# Tuning a nanobody against a DnaB-like helicase domain

A glutamate in a short loop, just ahead of a proline that begins a helix, marked the site studied here. The target was the N-terminal domain of a DnaB-like helicase from Orientia tsutsugamushi, and the binder was a nanobody.

Target sequence: MEKDLAKIAPNNIQAEQMILRAILINNRALYNINEFLLPEHFYEPLHGKIYKSINLIISKGISATVISLKNMLGNELVFEEIGGVDYLAKLTTLALS

Starting nanobody: EVQLLESGGGEVQPGGSLRLSCAASGFTVSDYYMSWYRQAPGKQREWVSVISLGGLTRYAESVKGRFTISRDNAKNTLYLQMSSLRAEDTAVYYCVRLDLGSSLSFKAVEKYWGQGTLVTVKP

Structure prediction before any mutation:
């Protein structure tokens, strides 16, 4: 069943968005994923950055949310130059595209 | 050798449209984050738009809904379609390749700049 879910993903970008959204909605999902998935596995570098940041936040005992990610990443000039802060909010909604 | 050559600038009436092009050589545009910046007279350079490797696009609030970034991988060319142009859009527009390096920190990035193309929106 889990193998078939990977085959259902329509493309690399959408699968990456689904993974990140799942973790942001329920951080416990990371425990099932982080043994297999590294930040460098993401095709989209922005998604890799977000995933790495989620892992860091959770490793500090903090909940990874749009707010905590924004606090960590919101002052990074390069992150803002690629539109990252507004994108964080979109990951947790159905308006992804 | 990395080269970025912008074209398509010119004079346009308010409400008009222009398409800027950026012909790239020495690299493949779809392997990098590609961006547009602009600089109005007497002002600092301002980010306008970006397209990621995966095709995710983002825009500055001042241009959302009026500008569209795109690329043509067969021509190795980046585009900026500008519509509903306003006097405040008058600037030199630059094509930029963003090198994020091997780090996912996003704290430092090298930028490779084109020479720029002037867009003038007449009053």
């Amino acid at each position: 069943m889990e193998k078939d879910l990977a085959k259902i993903a329509p493309n690399n970008i959408q699968a990456e968005q689904m993974i990140l959204r799942a973790i942001l909605i329920n951080n416990r999902a990371l425990y099932n994923i982080n043994e297999f998935l590294l930040p460098e596995h993401f095709y989209e570098p922005l998604h890799g950055k977000i995933y790495k940041s989620i892992n860091l936040i959770i490793s500090k005992g903090i909940s990874a949310t749009v707010i905590s990610l924004k606090n960590m990443l919101g002052n990074e000039l390069v992150f803002e130059e690629i539109g990252g802060v507004d994108y964080l909010a979109k990951l947790t909604t159905l308006a992804l595209s | 050798e990395v080269q970025l050559l912008e074209s398509g600038g010119g004079e346009v009436q308010p409400g008009g449209s222009l398409r800027l092009s950026c012909a790239a050589s020495g690299f493949t545009v779809s392997d990098y984050y590609m961006s547009w910046y602009r600089q109005a007279p007497g002002k600092q350079r301002e980010w306008v738009s970006v397209i990621s490797l995966g095709g995710l696009t983002r825009y500055a609030e001042s241009v959302k809904g009026r500008f569209t970034i795109s690329r043509d991988n067969a021509k190795n060319t980046l585009y900026l379609q500008m519509s509903s142009l306003r006097a405040e859009d008058t600037a030199v527009y630059y094509c930029v390749r963003l090198d994020l390096g091997s780090s996912l920190s996003f704290k430092a990035v090298e930028k490779y700049w084109g020479q720029g193309t002037l867009v003038t929106v007449k009053p």

Nothing was measured: the structures were computed, and every verdict on binding was inferred from them. Residues were numbered sequentially along each chain, without an antibody numbering scheme.

In the starting model, that target glutamate, Glu44, accepted hydrogen bonds from binder Tyr33 in CDR1 and Ser52 in CDR2. The binder's framework reached target Glu81 and Asp86, while CDR3 lay against target Lys49, Val78 and Ile82. Each step made one swap in the running best, initially the starting nanobody.

## Step 1: G101S

G101S left predicted binding essentially unchanged. Binder Gly101 in CDR3 had no consistent target contact, and serine only grazed target Pro45. The added hydroxyl apparently found little to do, and glycine stayed.

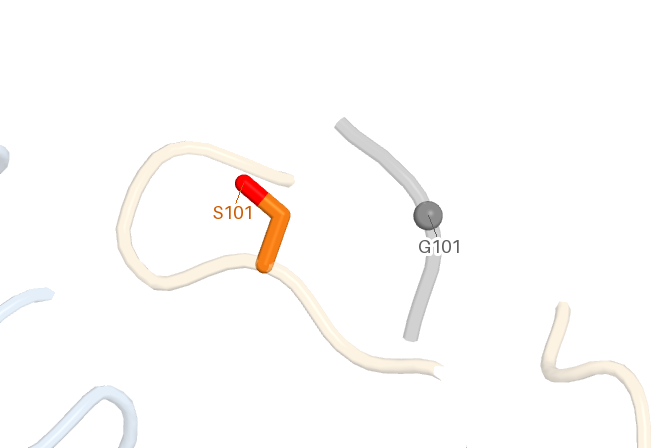
The G101S swap, with the old binder overlaid on the new pose and the old side chain gray and the new orange; target residues, blue in close-ups, were too distant to draw. The close-ups each come from a single predicted structure, whose polar contacts are dashed; the description keeps to bonds found in a majority of the models.

## Step 2: F106M

F106M made no appreciable difference to predicted binding. In CDR3, binder Phe106 rested against target Pro45, Leu46, Lys49, Val78, Phe79 and Ile82. Methionine reached only Lys49, Val78 and Ile82, suggesting that this largely hydrophobic patch did not require an aromatic ring. The swap was not kept.

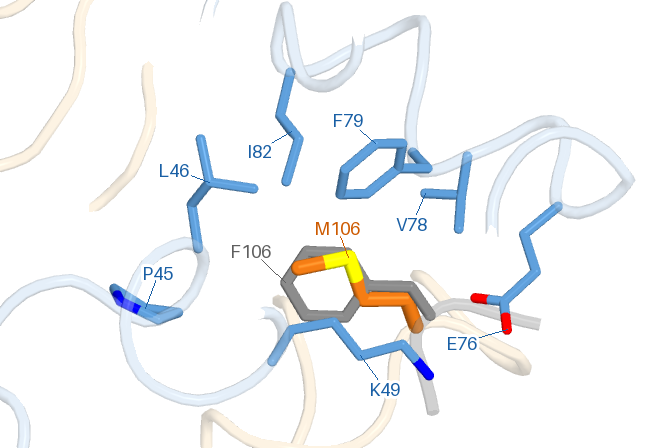
The F106M swap beside target Pro45, Leu46, Lys49, Val78, Phe79 and Ile82.

## Step 3: L56Y

With L56Y, the nanobody was predicted to bind about as well as before. Binder Leu56 in CDR2 lay against target Glu44 and Tyr87, whereas tyrosine found no stable partner. The salt bridge from binder Lys64 to target Asp86 also disappeared. The contacts did not explain why these losses were tolerated, and leucine remained.

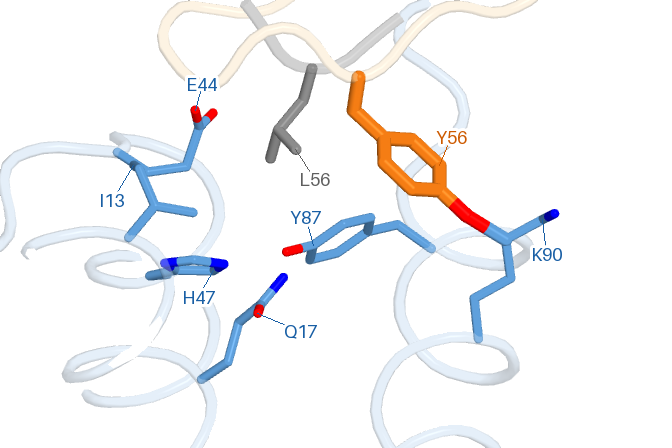
The L56Y swap with target Ile13, Glu44, Tyr87 and Lys90.

## Step 4: K111N

K111N was predicted to impair binding and was discarded. Binder Lys111 in CDR3 had formed a salt bridge with target Glu81, and the asparagine variant could not be placed reliably on the target. A shorter, neutral side chain probably could not replace that charge pairing.

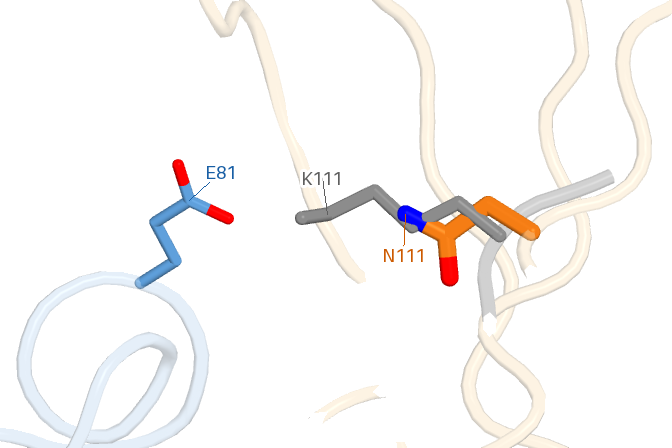
The K111N swap and target Glu81.

## Step 5: Y33F

Y33F brought a large predicted loss. Binder Tyr33 had hydrogen-bonded to target Glu44 and the backbone of Leu46 while nestling against Pro45 and Ile82. With phenylalanine, the model gave no trustworthy arrangement of the complex. Since the swap removed only the hydroxyl, its hydrogen bonds likely anchored the interface. Tyrosine was retained.

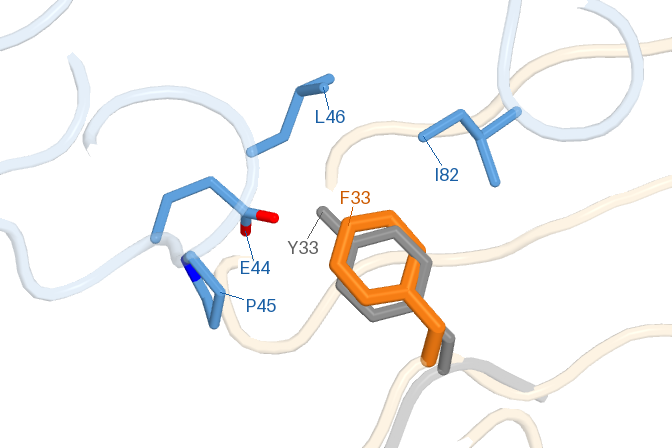
The Y33F swap among target Glu44, Pro45, Leu46 and Ile82.

## Step 6: R58Y

The R58Y variant was predicted to bind more weakly and was set aside. Binder Arg58 in CDR2 had touched target Gly83 and formed a salt bridge with Asp86, although it sat near the like charge of target Lys90. Tyrosine left the binder's placement uncertain, perhaps because its bulky ring could not reproduce the interaction with Asp86.

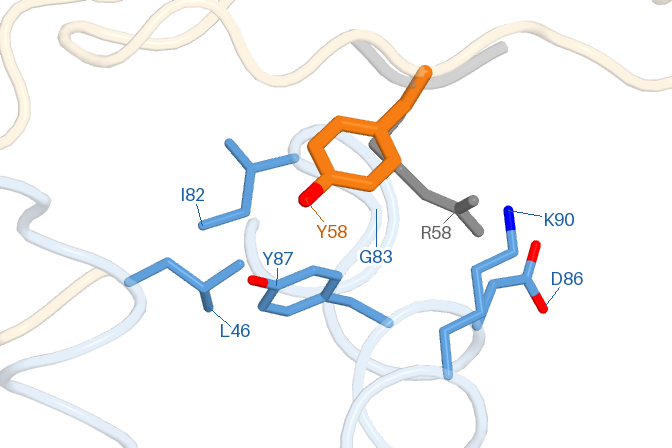
The R58Y swap near target Gly83, Asp86, Tyr87 and Lys90.

## Step 7: L56I

Predicted binding held steady after L56I. Isoleucine preserved the packing of binder Leu56 against target Glu44 and Tyr87, as suited a side chain of similar size and hydrophobicity. Binder Phe106 lost touch with target Phe79 at no evident cost, and the running best was unchanged.

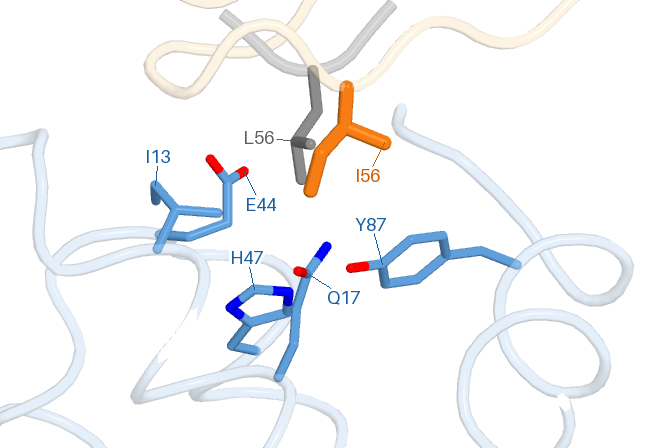
The L56I swap with target Ile13, Gln17, Glu44, His47 and Tyr87.

## Step 8: R58H

R58H produced a predicted gain and entered the running best. Binder His58 traded arginine's salt bridge with target Asp86 for a hydrogen bond, stayed against Gly83 and reached Tyr87. Elsewhere, the backbone of binder Thr57 hydrogen-bonded to target Lys90 and binder Leu100 met target Ile82, while binder Phe106 left target Leu46.

Histidine is compact and mostly uncharged at neutral pH. It plausibly satisfied Asp86 without repelling Lys90, in a space that suited the longer tyrosine less well.

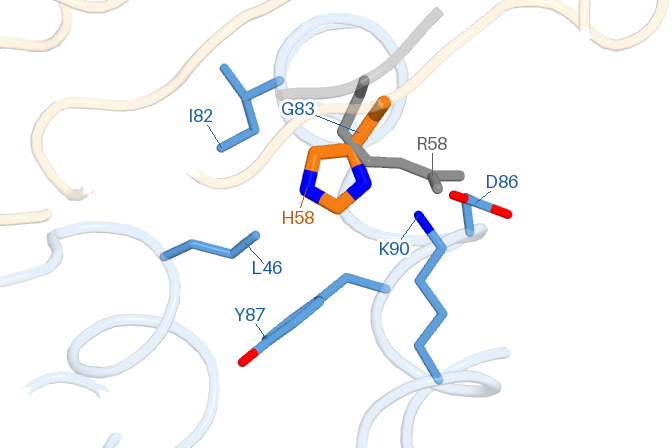
The R58H swap near target Gly83, Asp86, Tyr87 and Lys90.

## Step 9: L104S

L104S was predicted to improve binding and was carried forward. In the running best, binder Leu104 in CDR3 had leaned on target Pro39, Glu40, Pro45 and Gly48, whereas serine merely brushed Lys49 and Lys52. The reduced contact did not explain the gain, though a small polar residue may have suited these charged surroundings.

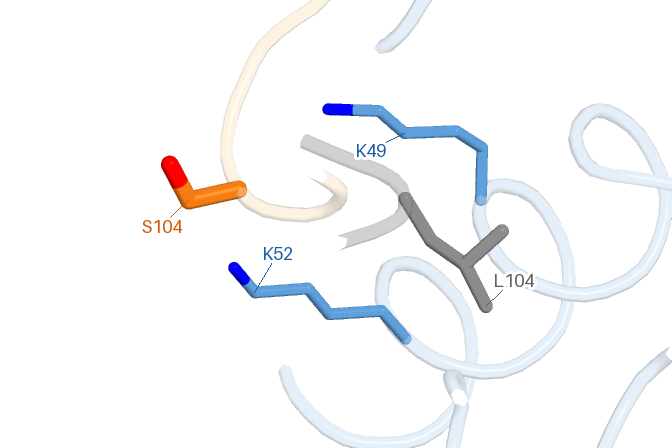
The L104S swap near target Lys49 and Lys52, with the old binder overlaid on the new pose.

## Step 10: F106I

With F106I, the nanobody was predicted to bind more tightly, and the swap joined R58H and L104S. By then binder Phe106 lay against target Leu46, Lys49, Glu76, Val78 and Ile82, with its backbone hydrogen-bonded to Glu76. Isoleucine settled against Pro45, Lys49 and Ile82, and its backbone bonded to Lys49 instead.

Nearby, binder Ser104 gained packing against target Pro39, and binder Ser105 a hydrogen bond to target Lys52. The compact, branched side chain may have seated CDR3 better. Methionine had brought no gain, although it was tried in an earlier background.

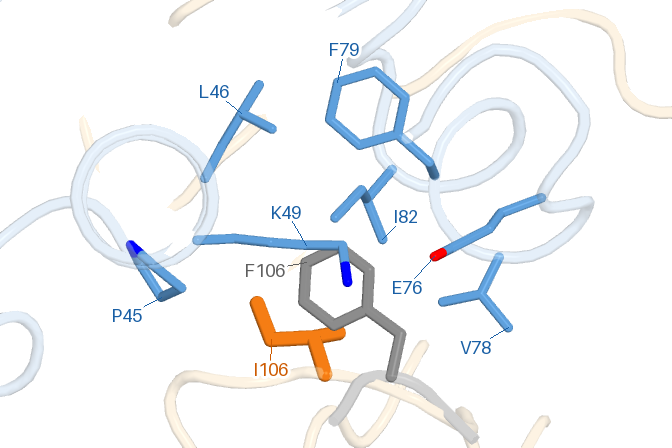
The F106I swap beside target Pro45, Lys49, Glu76, Val78 and Ile82.

## Step 11: Y33F

Repeated in the updated running best, Y33F again caused a large predicted loss and was rejected. Binder Tyr33 had still been hydrogen-bonded to target Glu44 and the Leu46 backbone, and without its hydroxyl no dependable pose emerged. The gains elsewhere apparently could not compensate for this anchor.

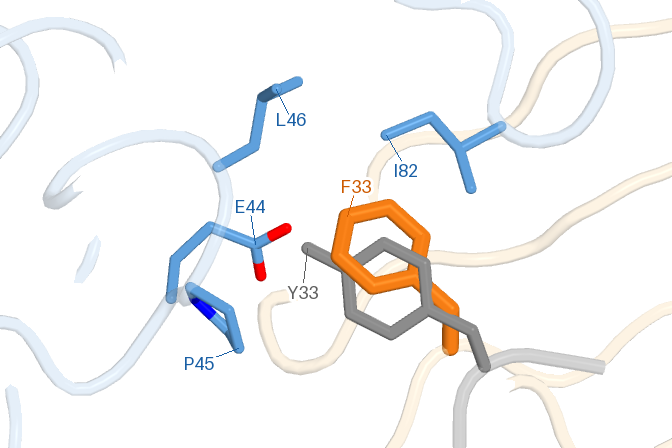
The Y33F swap with target Glu44, Pro45, Leu46 and Ile82.

## Step 12: K107F

K107F was predicted to impair binding severely. Binder Lys107 in CDR3 had only skimmed target Val78, while phenylalanine pressed against Leu73, Glu76 and Val78. Binder Leu100 and Val109 also picked up contacts with target Lys49 and Val78, respectively.

However, binder Ser104 left target Pro39, binder Ile106 left target Pro45, and binder Ser105 lost its hydrogen bond to target Lys52. The new hydrophobic contacts may have drawn CDR3 out of a better position. Lysine stayed.

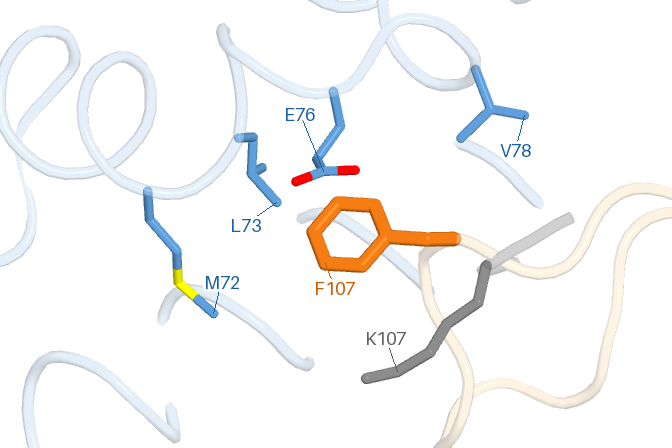
The K107F swap beside target Met72, Leu73, Glu76 and Val78.

## Step 13: S105K

A predicted loss followed S105K, which was dropped. Binder Ser105 in CDR3 had hydrogen-bonded to target Lys52 and, through its backbone, to Lys49. Lysine scarcely reached either, although binder Leu100 gained contact with target Ile82. Losing those bonds while bringing a positive charge toward the target's lysines was the likely cost.

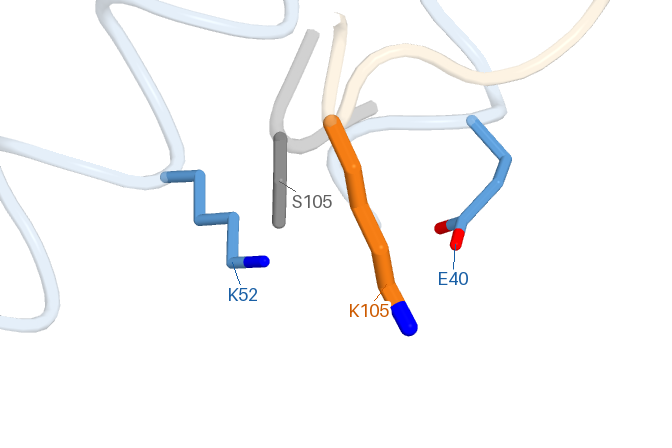
The S105K swap with target Glu40 and Lys52.

## Step 14: L56T

The L56T variant was predicted to bind far more weakly and was not kept. Binder Leu56 had by now rested on target Ile13 and Glu44, whereas threonine only grazed Lys90. Binder Ser52 and Gly54 lost their hydrogen bonds to target Glu44, and binder Tyr33 its bond to the target's Leu46 backbone. New packing of binder Leu100 against target Ile82 and binder Ser103 against target Pro45 did not compensate.

In the starting background, tyrosine had given up this position's packing harmlessly, and isoleucine, branched like threonine, had been tolerated. The disturbed hydrogen bonds around Glu44 were therefore the likelier cause.

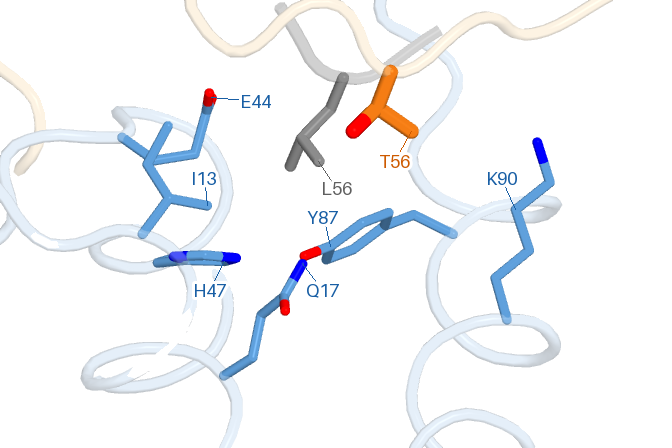
The L56T swap with target Ile13, Glu44, Tyr87 and Lys90.

## Step 15: H58I

H58I led to a large predicted loss, so histidine remained. Binder His58 had fitted against target Gly83, Asp86 and Tyr87, hydrogen-bonding to both Asp86 and Lys90. The isoleucine variant had no reliable modelled placement. Its side chain could form neither bond, which supported the idea that this position needed well-placed polar atoms.

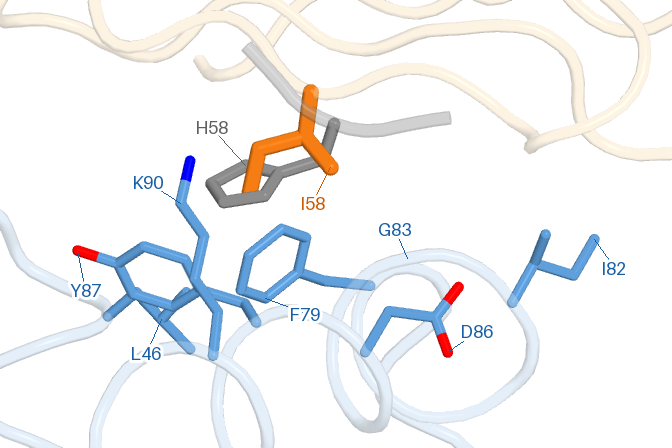
The H58I swap near target Gly83, Asp86, Tyr87 and Lys90.

## Step 16: V50I

V50I was predicted to impair binding sharply and was rejected. Binder Val50 in CDR2 had sat against target Ile82; isoleucine touched Glu81 as well, and the nanobody shifted. In the binder's framework, Tyr37 lost its packing against target Glu81, and Trp47 lost both its contact with target Glu80 and its hydrogen bond to the Glu81 backbone.

Binder Ser103, Lys107 and Val109 made new contacts with target Lys49, Glu76 and Val78, respectively, without offsetting the loss. The extra methylene group probably crowded an already close fit.

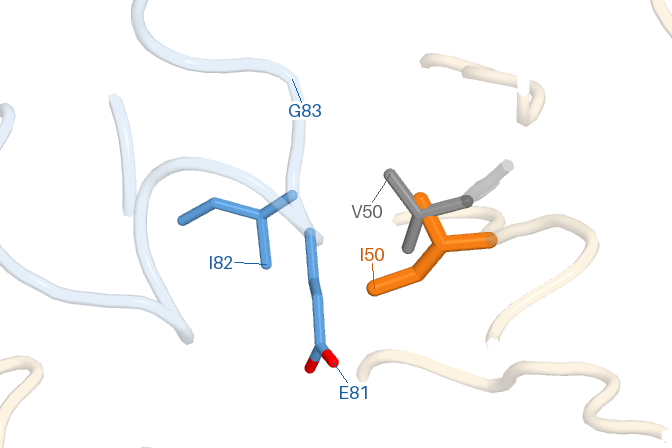
The V50I swap beside target Glu81, Ile82 and Gly83.

## The final design and what the predictions favored

The best design overall combined R58H, L104S and F106I. It was predicted to bind far more tightly than the starting nanobody, with a confidently modelled interface.

Final nanobody: EVQLLESGGGEVQPGGSLRLSCAASGFTVSDYYMSWYRQAPGKQREWVSVISLGGLTHYAESVKGRFTISRDNAKNTLYLQMSSLRAEDTAVYYCVRLDLGSSSSIKAVEKYWGQGTLVTVKP

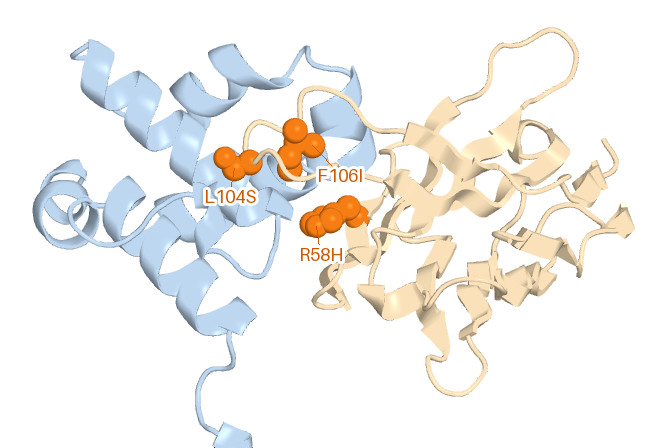
The whole final complex, with the target pale blue, the binder pale orange and the side chains changed by R58H, L104S and F106I as orange spheres.

Around target Glu44, the predictions favored an intact hydrogen-bond network from binder Tyr33, Ser52 and the Gly54 backbone, with leucine or isoleucine alongside at position 56. At target Glu81 and Ile82, they favored the positive charge of binder Lys111 and the small hydrophobic Val50, flanked by framework Tyr37 and Trp47, which were never varied. Between target Asp86 and Lys90, histidine was the best residue tried at binder position 58. In CDR3, the preference was for small polar serines at 104 and 105 and a compact hydrophobic isoleucine at 106.

The same predictions argued against removing the hydroxyl at binder position 33 or the charge at 111, adding bulk at 50, or placing threonine at 56, tyrosine or isoleucine at 58, lysine at 105 or phenylalanine at 107. Overall, they favored side chains that fitted while preserving neighbouring hydrogen bonds over those that simply touched more of the target.